The target is a PTS EIIA type-1 domain-containing protein from Vagococcus entomophilus.

Target sequence: MALYAPIHGKILALEGLRPHPLAKKLVGDGFAVLPFQGKVVAPFEGKIEAILANNHTIVLIEKNGLKVLIHIGVNTKQAPMEYFTLQRNVGDTVFPGEELVHFDLVKLKENGYDSRTMVIFPEVFMEQQLSIYARNEVRELEFLGEIFEGVTE

Starting minibinder: SAARRRAVALGRRNFAELGFTPDQRRELVDILADLLDEFAGKRVPTRVLVLAAIEQGEVNFERRRRQ

A model of the two together, with the target as the first chain:
Amino acid sequence: MALYAPIHGKILALEGLRPHPLAKKLVGDGFAVLPFQGKVVAPFEGKIEAILANNHTIVLIEKNGLKVLIHIGVNTKQAPMEYFTLQRNVGDTVFPGEELVHFDLVKLKENGYDSRTMVIFPEVFMEQQLSIYARNEVRELEFLGEIFEGVTE
Amino acid sequence: SAARRRAVALGRRNFAELGFTPDQRRELVDILADLLDEFAGKRVPTRVLVLAAIEQGEVNFERRRRQ
Repeated sequence: MALYAPIHGKILALEGLRPHPLAKKLVGDGFAVLPFQGKVVAPFEGKIEAILANNHTIVLIEKNGLKVLIHIGVNTKQAPMEYFTLQRNVGDTVFPGEELVHFDLVKLKENGYDSRTMVIFPEVFMEQQLSIYARNEVRELEFLGEIFEGVTE
Repeated sequence: SAARRRAVALGRRNFAELGFTPDQRRELVDILADLLDEFAGKRVPTRVLVLAAIEQGEVNFERRRRQ
């Protein structure tokens, strides 16, 4: 399955962002983005299953069942709710490029918050593998990697 | 429910493996239980809720250390 960027920014390794090294075993594999814009778009056709933590975290389910977690910022749970504005509702069907959340990147930076955004595939650990090919900047909907669904090993 | 009890047990095991203190683990379990109730019936993997509990707990623990 081809993966497209849900956010414009610089690609980062996921491992450097988690507050506890072992916590990543709990959630699966992924990547991070240092955002250049305060906008998250749907990277595929799917559904918004849940929104957690004051609009910081979106759980998407891709049309064929792939679950994706988009976690906006590191330790931004304390950031004011008004920095995050939903563009969609839980239960909505979404298509690539549809805006999901706006966040105030300027206010996050001005108030000392870390805007680095994690894209996590919580069920990629069994017969699936994640390969990220992008090495620097990605734009929204730019091809950045692949998940091999049931065809690896 | 049986599913909720299994999810709490998973959380407890992971919190212990990650080296949280007994007091911290008790708070993390309470946070996880609230998340399980909030997202009951949703297709949110339990492991995502366990991570969310850890993140909230660490914010709380850090806030108390600075006070």

All structures and binding changes here come from computational predictions, not from measurements.

## Candidate 1: A33R

Q: A33, in the binder's second helix, has no stable contact with the target. What does A33R do to the starting design?

A: It is predicted to weaken binding greatly, and the model finds no reliable placement for the binder. Contacts do not explain this, though a long, charged side chain may disturb the binder's own fold. The starting sequence remains the working design.

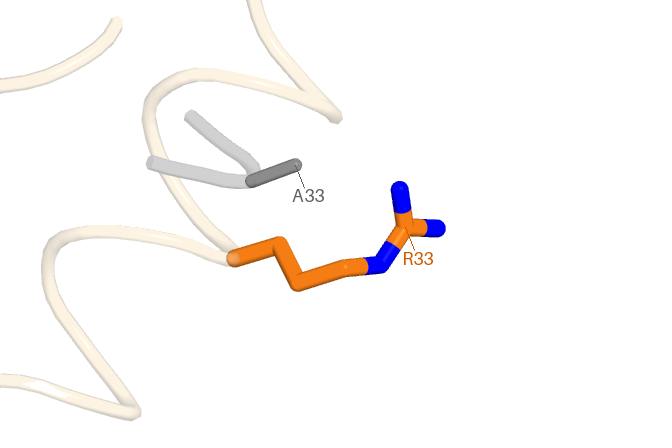
Binder replacement A33R has no target residue near enough to draw; close-ups show old side chains in gray, new ones in orange and target residues in blue. In every panel, a dashed line is a polar contact in that particular model; only those that persist from model to model count as bonds in the text.

## Candidate 2: L18F

Q: In the binder's first helix, L18 rests against target L22. How does the larger, aromatic replacement L18F fare?

A: Predicted affinity is about the same. The ring meets target P21 instead, while target K77 trades its hydrogen bond with binder Q56 for a salt bridge with binder E58. These exchanges may roughly cancel, and the replacement is not kept.

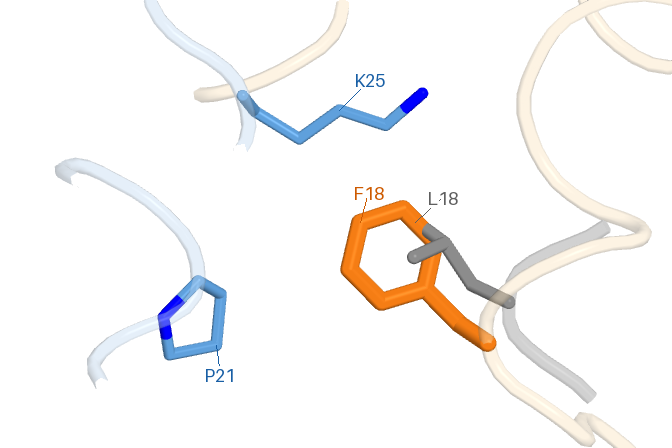
L18F is shown near target P21 and K25, with the old binder laid onto the new pose.

## Candidate 3: R47H

Q: R47, in the binder's third helix, lies against target L26. What follows from R47H?

A: The candidate underperforms in silico. Histidine keeps target L26, reaches target P122 and hydrogen-bonds to its backbone. Binder P45 and R63 pick up target E123 and Q78, respectively, but binder N14 loses target L26. The additions apparently fail to offset that loss or the loss of arginine's reach and charge. R47 stays.

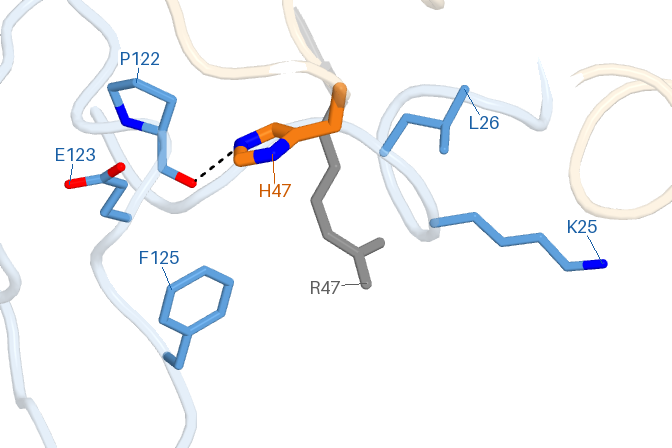
R47H appears with target K25, L26, P122, E123 and F125.

## Candidate 4: V48I/V59S

Q: Along the binder's third helix, V48 touches target L69 and P122, and V59 touches target Q78. What is the effect of V48I/V59S?

A: By the model, this candidate is far less likely to bind, and no dependable complex emerges. Isoleucine could crowd its site, or serine could destabilize the helix, but the pair does not separate these possibilities. Both are dropped.

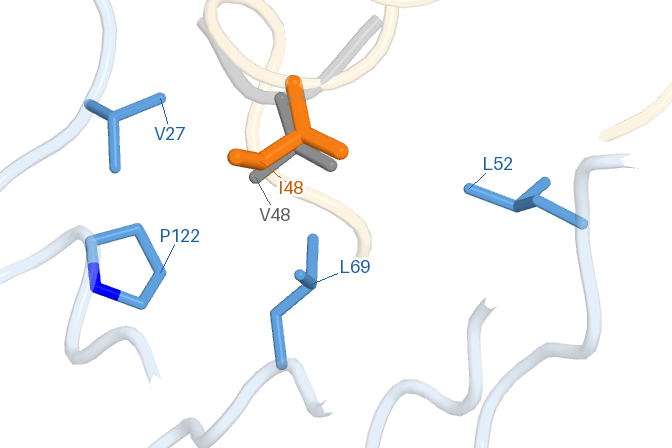
V48I is drawn among target V27, L52, L69 and P122.

## Candidate 5: E38R/E58R

Q: Binder E38, in the second helix, makes no lasting target contact, while E58, in the third, only grazes target H20. What happens when E38R/E58R reverses both charges?

A: Predicted affinity is much lower, and the binder's position becomes uncertain. Added positive charge may suit this lysine-bearing target surface poorly, although neither replacement can be blamed alone. The working design keeps both glutamates.

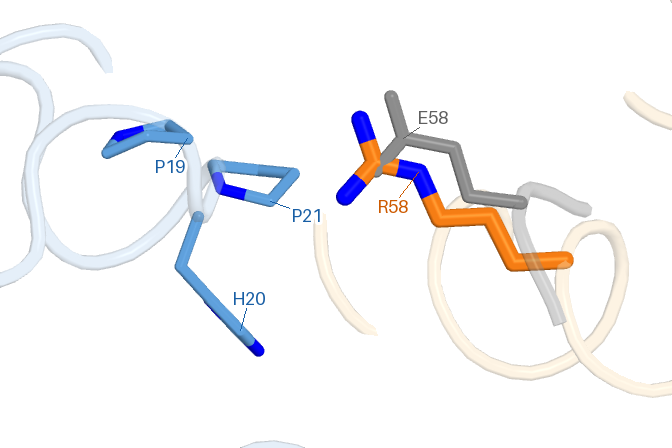
E58R is shown beside target P19, H20 and P21.

## Candidate 6: R43K/R47I

Q: Binder loop residue R43 forms a salt bridge and a backbone hydrogen bond with target E49, touches target I61 and sits near the like charge of target K47. Binder R47 meets target L26. How does R43K/R47I compare?

A: The pair is predicted to weaken binding and is set aside. Lysine retains the backbone hydrogen bond but loses the salt bridge and target I61. Isoleucine shifts to target V27, and binder N14 loses target L26. The missing salt bridge is a plausible cost, but either replacement could be responsible.

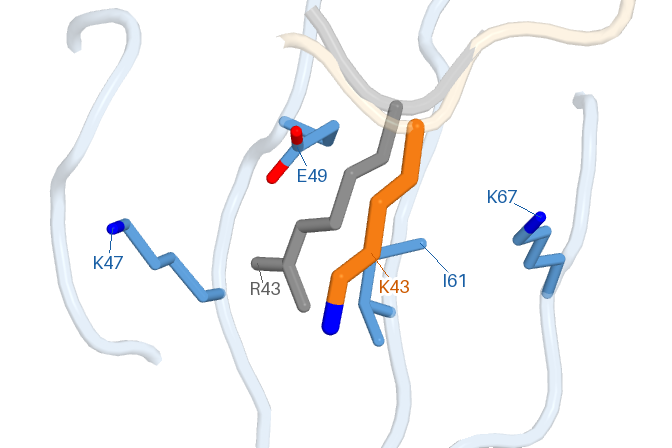
R43K appears with target K47, E49, I61 and K67.

## Candidate 7: Q56Y/E58L

Q: In the binder's third helix, Q56 lies along target K77 and hydrogen-bonds to it, and E58 brushes target H20. What comes of Q56Y/E58L?

A: It underperforms the working design by a wide margin in silico, with no trustworthy bound arrangement. This region may prefer polar partners to more hydrophobic ones, though the two effects cannot be separated. Neither is retained.

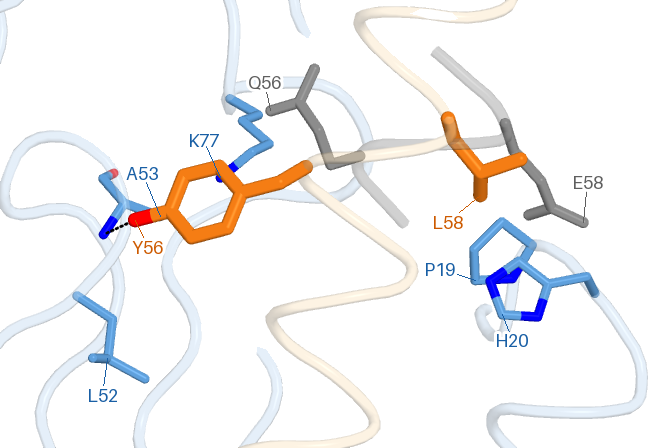
Q56Y/E58L is drawn with target P19, H20, L52, A53 and K77.

## Candidate 8: K42E

Q: Binder loop residue K42 makes only glancing contact with target E49 and V90. How does the model respond to K42E?

A: It rates the candidate much less likely to bind and cannot settle on a placement. The new glutamate probably repels target E49, the salt-bridge partner of neighboring binder R43. Charge can matter even where direct contact is slight. K42 stays.

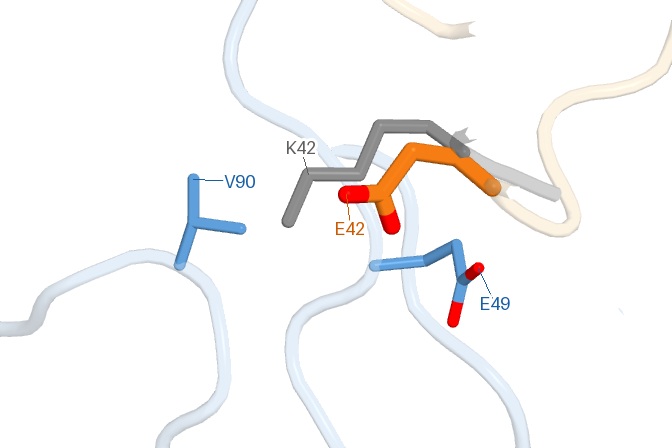
K42E is shown near target E49 and V90.

## Candidate 9: R47I

Q: Binder R47 leans on target L26. What does R47I do on its own?

A: Predicted affinity is lower, so arginine is retained. Isoleucine still touches target L26, but binder Q56 loses its contact and hydrogen bond with target K77. Since histidine also falls short, arginine's length or charge may help seat the helix. The decline in candidate 6 therefore need not come from R43K.

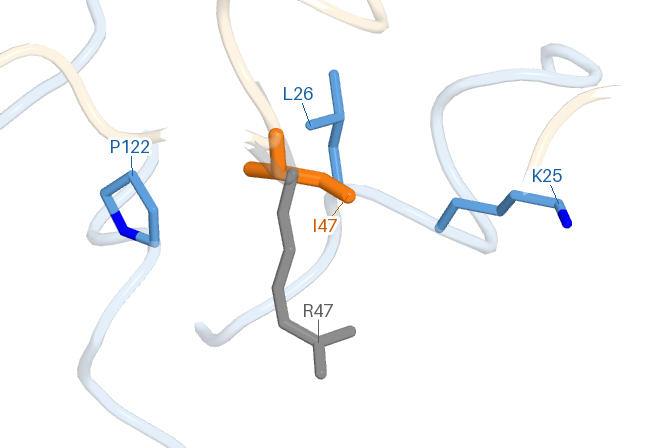
R47I appears beside target K25, L26 and P122.

## Candidate 10: F39A

Q: F39, in the binder's second helix, covers target A50 and L52. What is the result of F39A?

A: Binding is predicted to weaken sharply, and the model offers no convincing complex. A methyl group cannot cover what a phenyl ring does, which suggests that F39 serves as a hydrophobic anchor. The working design is unchanged.

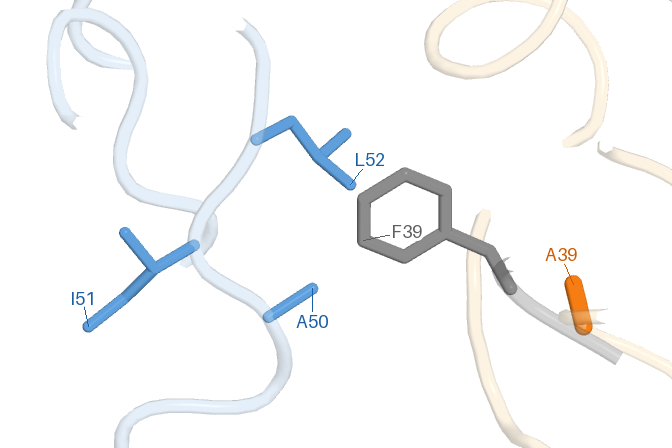
F39A is drawn with target A50, I51 and L52.

## Candidate 11: N14L/V59A

Q: Binder N14, in the first helix, touches target L26, and binder V59, in the third, touches target Q78. Where does N14L/V59A leave the design?

A: It is far more likely to bind, by the model, and becomes the working design. Leucine keeps the contact with target L26, now pairing two nonpolar side chains. Alanine lies against both target K77 and Q78, perhaps allowing a closer approach. Both new residues also favor helices, and the credit cannot be assigned to either alone.

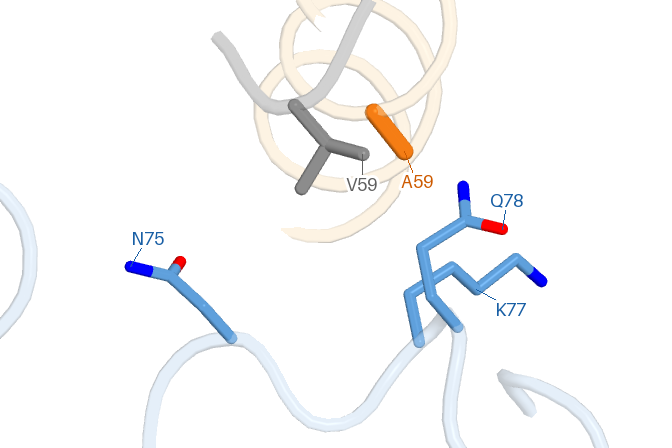
V59A is shown with target N75, K77 and Q78.

## Candidate 12: E55R/A59R

Q: In the working design's third helix, E55 hydrogen-bonds to target H71, and A59 sits against target K77 and Q78. What does E55R/A59R bring?

A: Predicted affinity is far lower, with no reliable docking arrangement. Two bulky, positive side chains near target K77 could cause both crowding and repulsion, though their separate shares are unknown. Neither is carried forward.

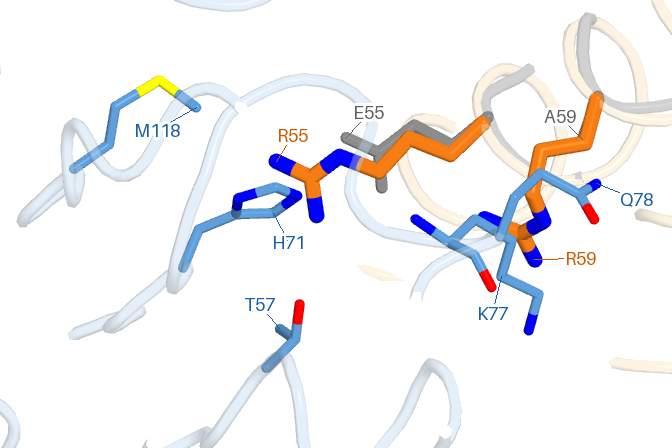
E55R/A59R is laid onto the earlier design's pose, near target T57, H71, K77, Q78 and M118.

## Candidate 13: L51F

Q: L51, in the binder's third helix, now contacts target L22 and V27. How does L51F perform?

A: It is predicted to strengthen binding and joins N14L/V59A in the working design. The ring keeps target L22 and exchanges target V27 for H20, L26 and H71. Binder E55 loses its contact and hydrogen bond with target H71. Broader packing among leucines and histidine rings seems to outweigh that loss.

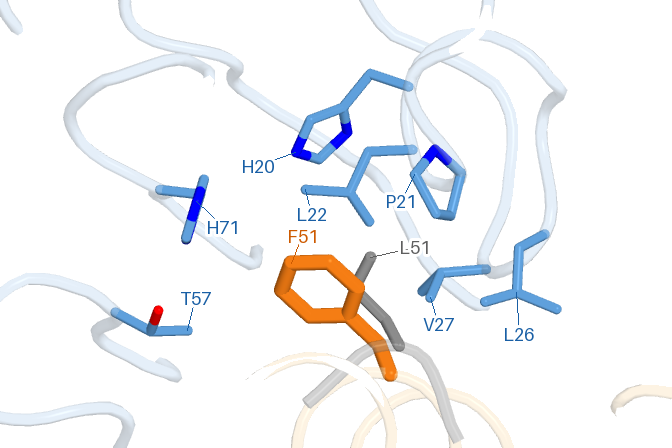
L51F appears among target H20, P21, L22, L26, V27, T57 and H71.

## Candidate 14: P45V/E58P

Q: Binder loop residue P45 rests on target K67 and P122, and E58, in the third helix, now forms a salt bridge with target K77. What happens with P45V/E58P?

A: The candidate heavily underperforms in silico and cannot be placed with any certainty. Removing proline may loosen the loop, while adding one at position 58 removes the salt-bridging charge and may distort the helix. Either could suffice, and both are discarded.

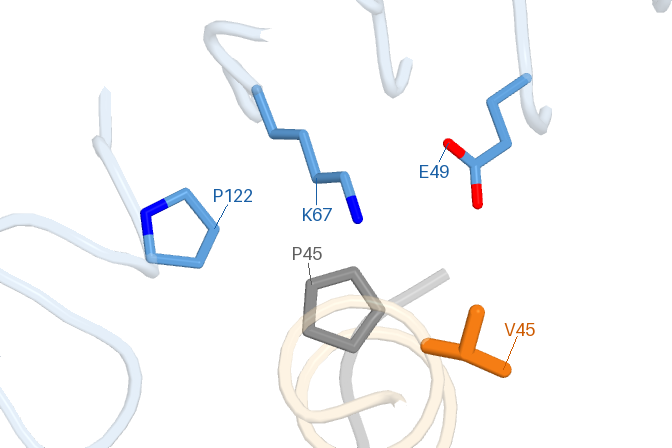
P45V is drawn near target E49, K67 and P122.

## Candidate 15: V48I

Q: Binder V48 sits against target L69 and P122. What does V48I do as a single replacement?

A: Predicted affinity is essentially unchanged, so valine stays. Isoleucine keeps both contacts and adds target V27 and V59, while binder E55 gains a salt bridge to target K77. The site seems to accept the extra carbon without rewarding it. This casts suspicion on V59S in candidate 4, although the working design has since changed.

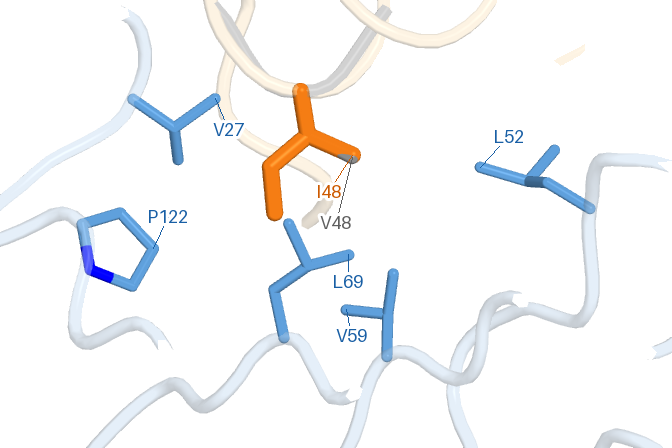
V48I is shown among target V27, L52, V59, L69 and P122.

## Candidate 16: L14Y

Q: L14, in the binder's first helix, meets target L26. What is the effect of L14Y?

A: By the model, the candidate is less likely to bind. Tyrosine still touches target L26, but binder F51 no longer does. The larger, partly polar side chain may disrupt how the two helices share this residue. Leucine is kept.

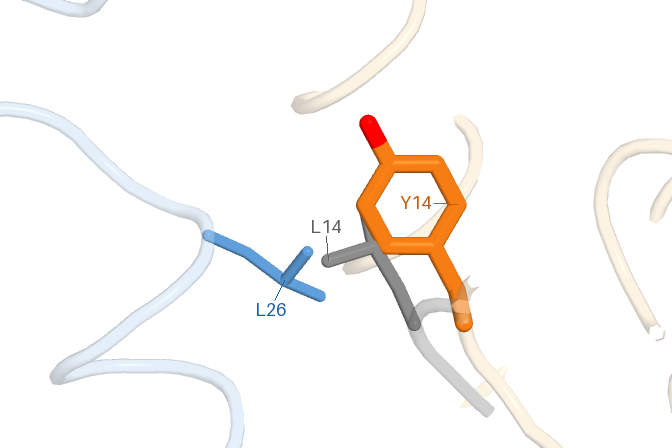
L14Y appears beside target L26.

## Candidate 17: V48A

Q: With binder V48 touching target L69 and P122, how does the smaller side chain of V48A fare?

A: It is predicted to weaken binding and is not adopted. Alanine keeps target L69 but loses P122. Binder V50 and F51 also lose target L26, although binder L18 gains it and binder A52 reaches target L52. Alanine probably underfills a site that valine and isoleucine both fit, shifting the surrounding packing.

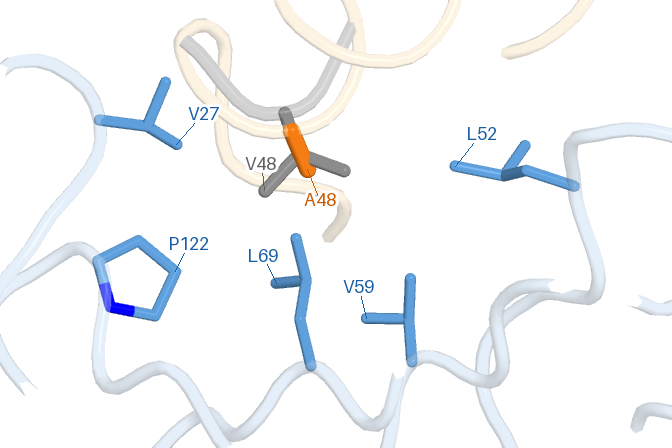
V48A is drawn with target V27, L52, V59, L69 and P122.

## What the target wants

The best design overall carries N14L/L51F/V59A, and its predicted affinity is far higher than that of the start.

Final sequence: SAARRRAVALGRRLFAELGFTPDQRRELVDILADLLDEFAGKRVPTRVLVFAAIEQGEANFERRRRQ

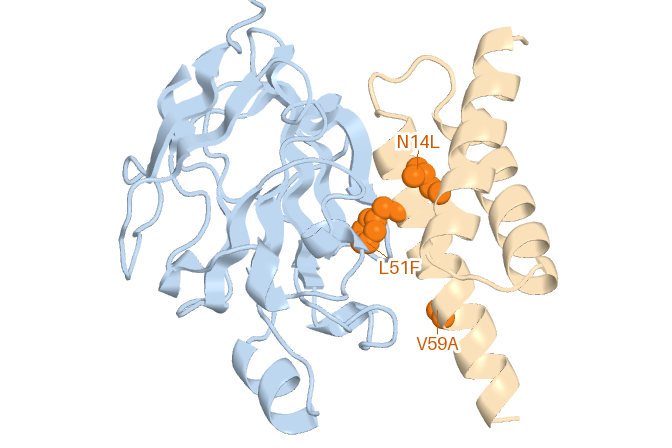
The final complex shows the target in pale blue and the binder in pale orange, with side chains that differ from the start as orange spheres.

The predictions favor a hydrophobic center with side chains of matched size. On the binder, that means phenylalanine at 39 over target A50 and L52, valine or isoleucine at 48 against target L69 and P122, and phenylalanine at 51 among target H20, L22, L26 and H71. Leucine at 14, also on target L26, is favored together with alanine at 59, though that alanine has no steady contact in the final complex.

Around this center, the modelled interface keeps binder R43 paired with target E49, binder E58 paired with target K77, and binder P45 against target K67 and P122. Replacements at these positions come only in pairs, so their individual importance is less certain. Single replacements support lysine at 42 and arginine at 47, which in the final complex hydrogen-bonds to the backbone of target L26 and touches target V27 and F125.

The predictions disfavor alanine at binder positions 39 and 48, tyrosine at 14, histidine or isoleucine at 47, glutamate at 42 and arginine at 33. On the less direct evidence of paired replacements, they also argue against arginines at 55, 58 and 59, serine at 59, more hydrophobic residues at 56 and 58, and proline within the third helix.